# Single-residue variants of a nanobody designed against a Streptomyces DUF4145 domain-containing protein

Target, DUF4145 domain-containing protein: MPLPWNAAADQRLPFPVPDSRAHHFVTQYADMHELVKDLVVPAGVPEAAATVLSTTRELLRQSYYCYEFSTVAVMHSLIAVEIVLRDRIPDAGKKPLHQLIKQGADAGVLTERQAEYLDYGRKIRNGMAHGKTTHAAMPPAMAVPMVTTSFAIVSELCAAPA

Starting nanobody (VHH): EVQLVESGGGLVQPGGSLRLSCAASGFSEDSIGDSWVRQAPGKGLEWVATILRKGGAEDYVDSVKGRFTISRDNAKKSLYLQMNSLRAEDTAVYYCARLDLFIVPFAYRGQGTLVTVSS

The site was mostly helical. It included the nonpolar target residues Phe25, Leu35, Ala141, Met142, Val144 and Pro145, along with polar ones such as Asp38, Tyr67 and Arg113. The nanobody engaged it mainly through CDR2 and CDR3.

All structures were computed, and every effect on binding is a prediction drawn from them rather than a measurement. Each variant was compared with the parent sequence, meaning the best design up to that point. Changes are always in the binder, and numbering is sequential along each chain.

## p.Thr50Ile

Thr50 in CDR2 rested against target Ala141 and Met142. The isoleucine variant was a far poorer predicted binder and could not be placed on the target with confidence. Isoleucine keeps the β-branch but replaces the hydroxyl with an ethyl group, which may have been too bulky here.

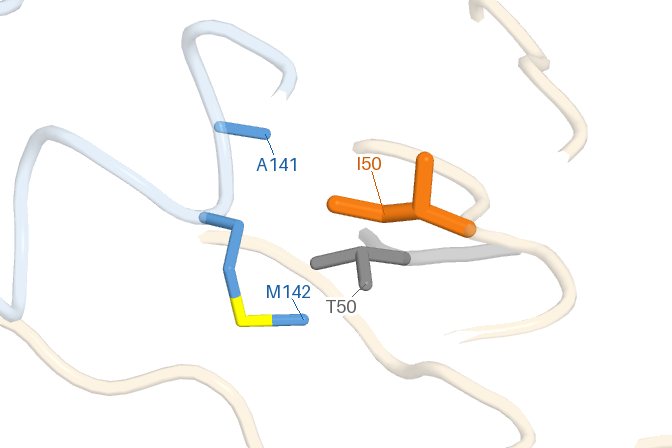
The p.Thr50Ile change beside target Ala141 and Met142, with the old side chain gray, the new one orange and target residues blue. Throughout, dashed lines are the polar contacts of just the one model drawn; the text follows the consensus of the predictions, so the two can differ.

## p.Leu52Asn

Leu52 in CDR2 lay among target Phe25, Ala141, Val144 and Pro145. Asparagine was predicted to impair binding severely, and no reliable complex emerged. Although similar to leucine in size, it would probably have buried a polar amide among side chains unable to hydrogen-bond to it.

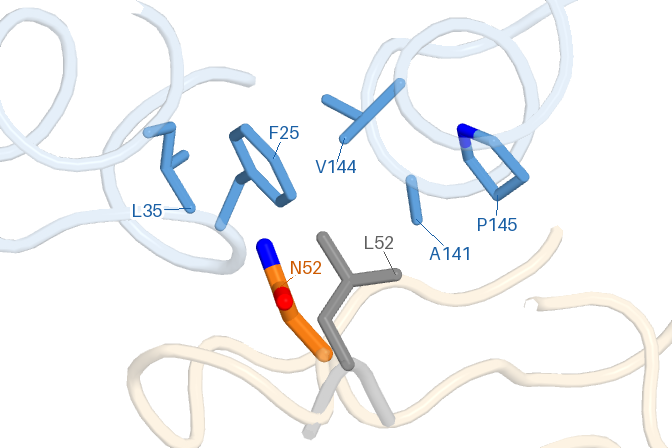
The p.Leu52Asn variant laid onto the parent's pose, with target Phe25, Leu35, Ala141, Val144 and Pro145.

## p.Leu99Lys

Leu99 in CDR3 touched target Met142. With lysine, the modelled interface deteriorated sharply, leaving the binder's position uncertain. A likely cause was the cost of placing a charge against a hydrophobic surface.

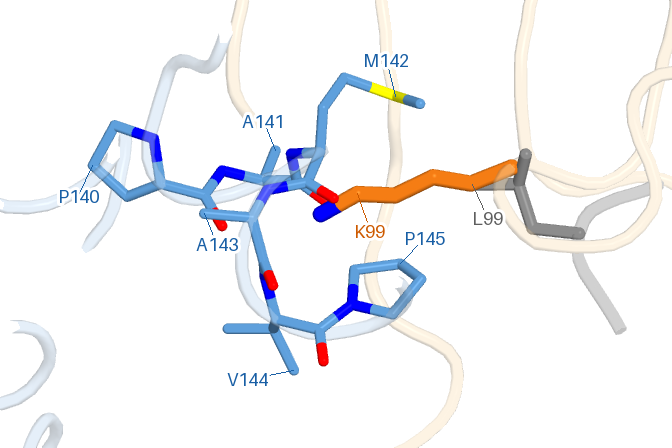
The p.Leu99Lys variant superposed on the parent's pose, with target Pro140 through Pro145.

## p.Ile103Val

Ile103 in CDR3 leaned on target Arg113. The valine variant was a better predicted binder and became the parent sequence. Val103, one carbon smaller, only grazed target Arg113 and Tyr117, and binder Pro105 lost its contact with target Met142. These contacts did not explain the gain.

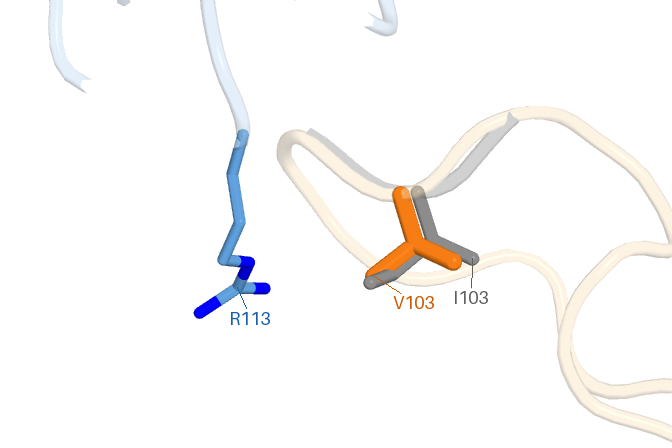
The p.Ile103Val change next to target Arg113.

## p.Asp59Phe

Asp59 in CDR2 lay against target Tyr67 and formed a hydrogen bond with it. Phenylalanine was expected to reduce affinity greatly, and the model gave no dependable binding mode. A phenyl ring cannot replace the carboxylate as a hydrogen-bond acceptor, and its bulk may have added to the penalty.

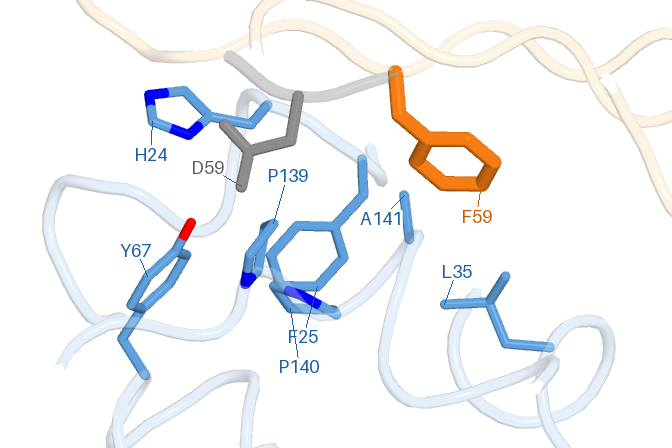
The p.Asp59Phe change with surrounding target residues, including Phe25, Tyr67 and Ala141.

## p.Phe102Arg

Phe102 in CDR3 spanned target Arg113, Gln114, Thr149, Ala152, Ile153 and Glu156. Arginine made a much poorer predicted binder, whose placement was unresolved. Despite the nearby glutamate, this surface seemed to suit a neutral ring, which could cover Ala152 and Ile153 without being repelled by Arg113.

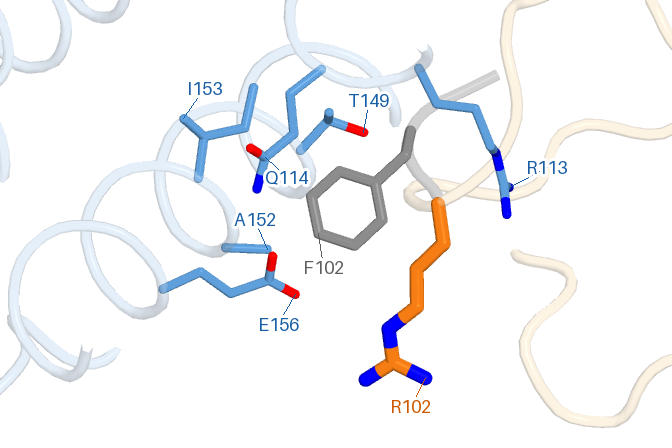
The p.Phe102Arg variant overlaid on the parent's pose, with target Arg113, Gln114, Thr149, Ala152, Ile153 and Glu156.

## p.Leu52Val

In the parent sequence, Leu52 of CDR2 bridged target Phe25 and the helix carrying Ala141, Val144 and Pro145. The modelled interface deteriorated severely with valine, and no trustworthy arrangement remained. Valine is nonpolar but shorter and β-branched. Together with the asparagine result, this suggested that the position needed leucine's reach and shape as well as its hydrophobicity.

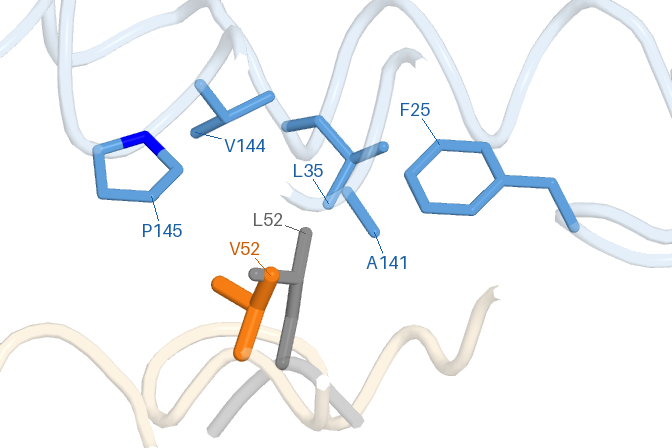
The p.Leu52Val change among target Phe25, Leu35, Ala141, Val144 and Pro145.

## p.Phe106Met

Phe106 in CDR3 was one of several binder residues surrounding target Met142. Methionine was predicted to impair binding strongly, and the complex could not be modelled reliably. Aromatic rings pair well with methionine sulfur, and a flexible chain may have failed to supply the same broad, rigid surface.

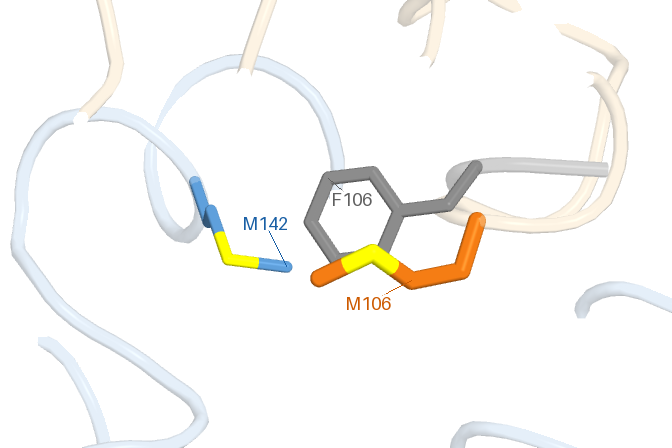
The p.Phe106Met change beside target Met142.

## p.Gly55Leu

Gly55 in CDR2 had no consistent contact with the target. Leucine was expected to enhance affinity and was carried forward with Val103. The new side chain reached target Asp31, Glu34 and Leu35. Binder Lys54 also gained contact with Leu35, while losing its hydrogen bond to the Glu34 backbone. Added packing along this helix probably outweighed the lost bond.

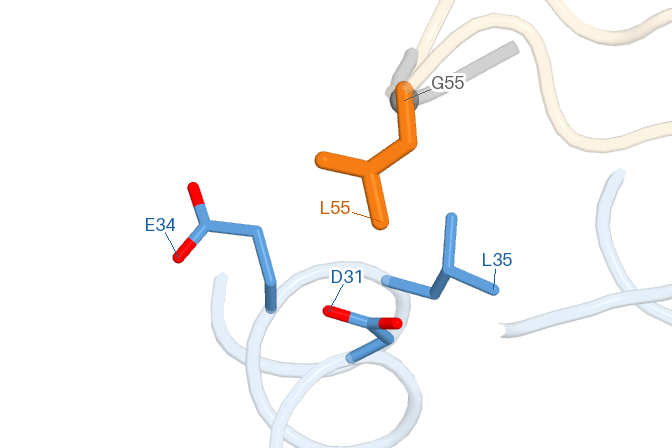
The p.Gly55Leu change with target Asp31, Glu34 and Leu35.

## p.Asp59Ile

Asp59 in CDR2 now touched target Phe25 as well as its hydrogen-bond partner, Tyr67. The isoleucine variant was a far poorer predicted binder. It adopted a different pose, in which Ile59 met target Leu35, Ala141, Val144 and Pro145. As both nonpolar replacements fared badly, the polar link to Tyr67 may have helped to set the binder's orientation.

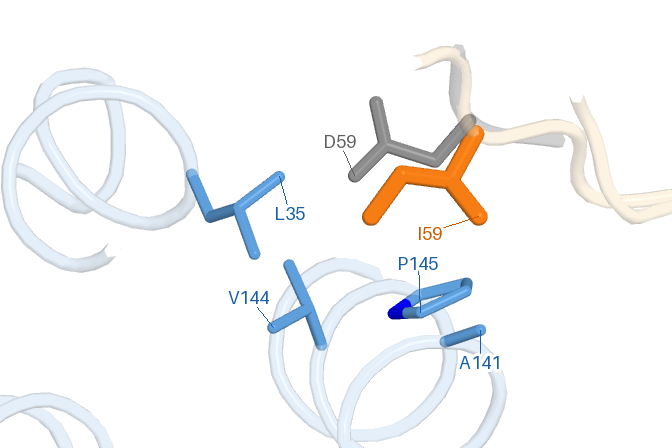
The p.Asp59Ile change, with the parent laid onto the new pose beside target Leu35, Ala141, Val144 and Pro145.

## p.Ala57Met

Ala57 in CDR2 sat against target Phe25. Methionine was expected to reduce affinity substantially. Met57 touched target Leu35 instead, binder Leu52 lost contact with Phe25, and binder Asp59 packed against target Ala141 in place of Tyr67. The longer side chain appeared to have displaced its neighbours.

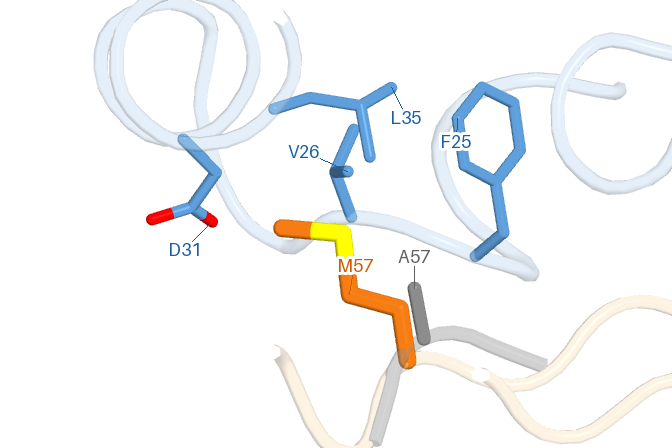
The p.Ala57Met change near target Phe25, Val26, Asp31 and Leu35.

## p.Glu58Trp

Glu58 in CDR2 made only glancing contact with target His24 and Phe25. The modelled interface deteriorated with tryptophan. The indole settled against His24, but binder Asp59 again lost its packing against target Tyr67. The added contact may not have repaid that disturbance.

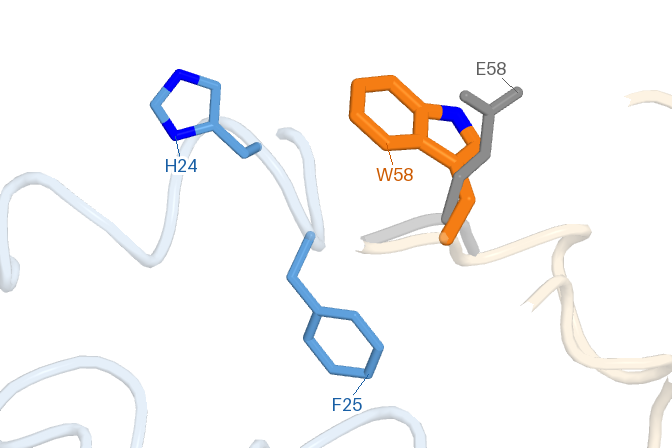
The p.Glu58Trp change beside target His24 and Phe25.

## p.Ile32Leu

Ile32 in CDR1 contacted target Pro145. With leucine the modelled interface improved, and the change joined Leu55 and Val103 in the parent sequence. Leu32 kept the proline contact and also reached target Thr148. Moving the branch one carbon outward probably let the same nonpolar volume fit the helix more closely.

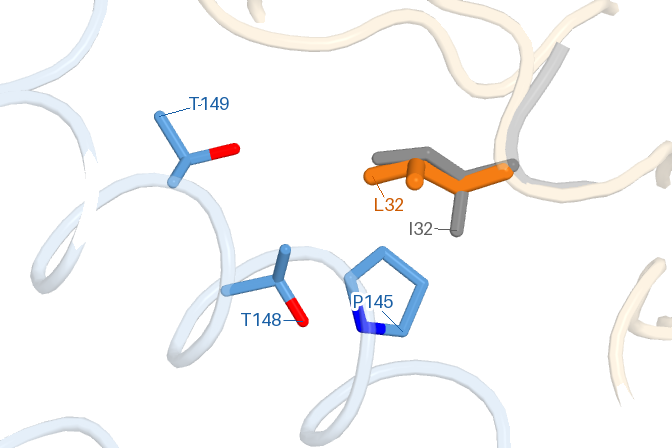
The p.Ile32Leu change with target Pro145, Thr148 and Thr149.

## p.Leu32Ser

Leu32 in CDR1 covered target Pro145 and Thr148. Serine was predicted to impair binding greatly, and it retained only the Pro145 contact. Isoleucine had also touched only the proline, so the size of the penalty probably reflected serine's polarity and smaller surface as well as the loss of Thr148.

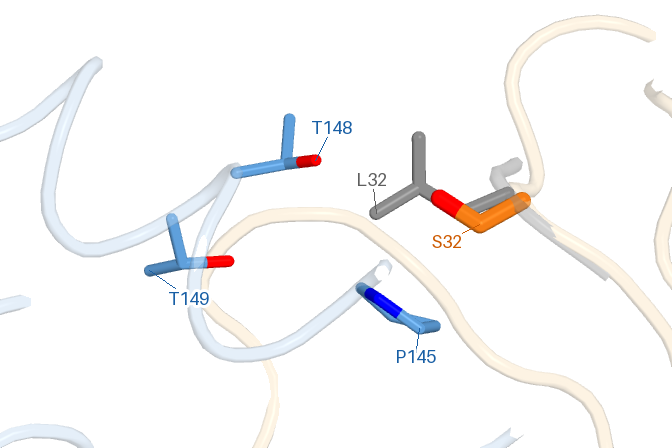
The p.Leu32Ser change with target Pro145, Thr148 and Thr149.

## p.Thr50Ala

Thr50 in CDR2 still lay against target Ala141 and Met142. Alanine gave a poorer predicted binder. It scarcely reached either residue, although binder Phe102 gained a backbone hydrogen bond to target Thr149. With isoleucine also disfavoured, threonine's intermediate size, its hydroxyl, or both appeared to matter.

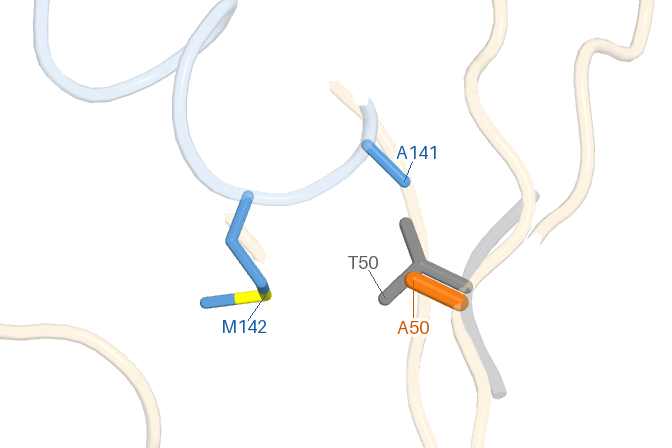
The p.Thr50Ala change beside target Ala141 and Met142.

## p.Ile32Leu, p.Gly55Leu and p.Ile103Val combined

The best design in the series carried these three changes. It was a far better predicted binder than the starting nanobody, and its interface was modelled with confidence.

Final sequence: EVQLVESGGGLVQPGGSLRLSCAASGFSEDSLGDSWVRQAPGKGLEWVATILRKLGAEDYVDSVKGRFTISRDNAKKSLYLQMNSLRAEDTAVYYCARLDLFVVPFAYRGQGTLVTVSS

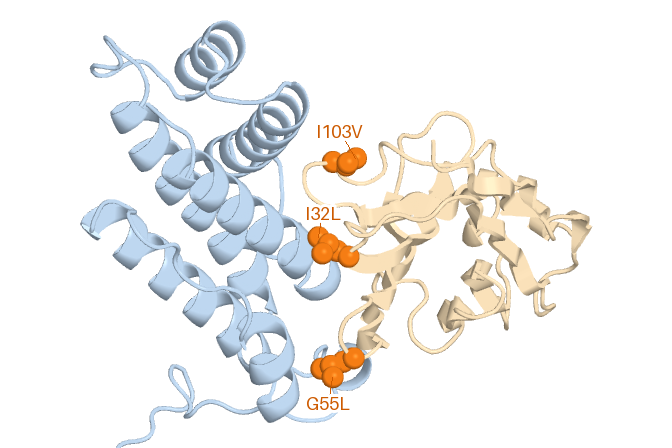
The whole final complex, with the target pale blue, the binder pale orange, and binder Leu32, Leu55 and Val103 as orange spheres.

## What the predictions favoured

The predictions favoured closely fitted, mostly nonpolar side chains around target Ala141, Met142 and Pro145: leucine at binder positions 32, 52 and 99, threonine at 50 and phenylalanine at 106. Binder Trp47 and Pro105 also contacted Met142, but were not varied.

Beyond this core, the models preferred leucine at binder position 55 against target Leu35, a small residue at 57 beside target Phe25, and phenylalanine at 102 over target Ala152 and Ile153. Valine outranked isoleucine at 103 for reasons that remained unclear. Position 59 favoured aspartate, hydrogen-bonded to target Tyr67. The salt bridge from binder Lys54 to target Asp38 was retained, though its contribution was untested.

On these predictions, the changes to avoid were positive charge at 99 or 102, polar or shorter side chains at 32 or 52, nonpolar replacements at 50 or 59, loss of the ring at 106, and added bulk at 57 or 58.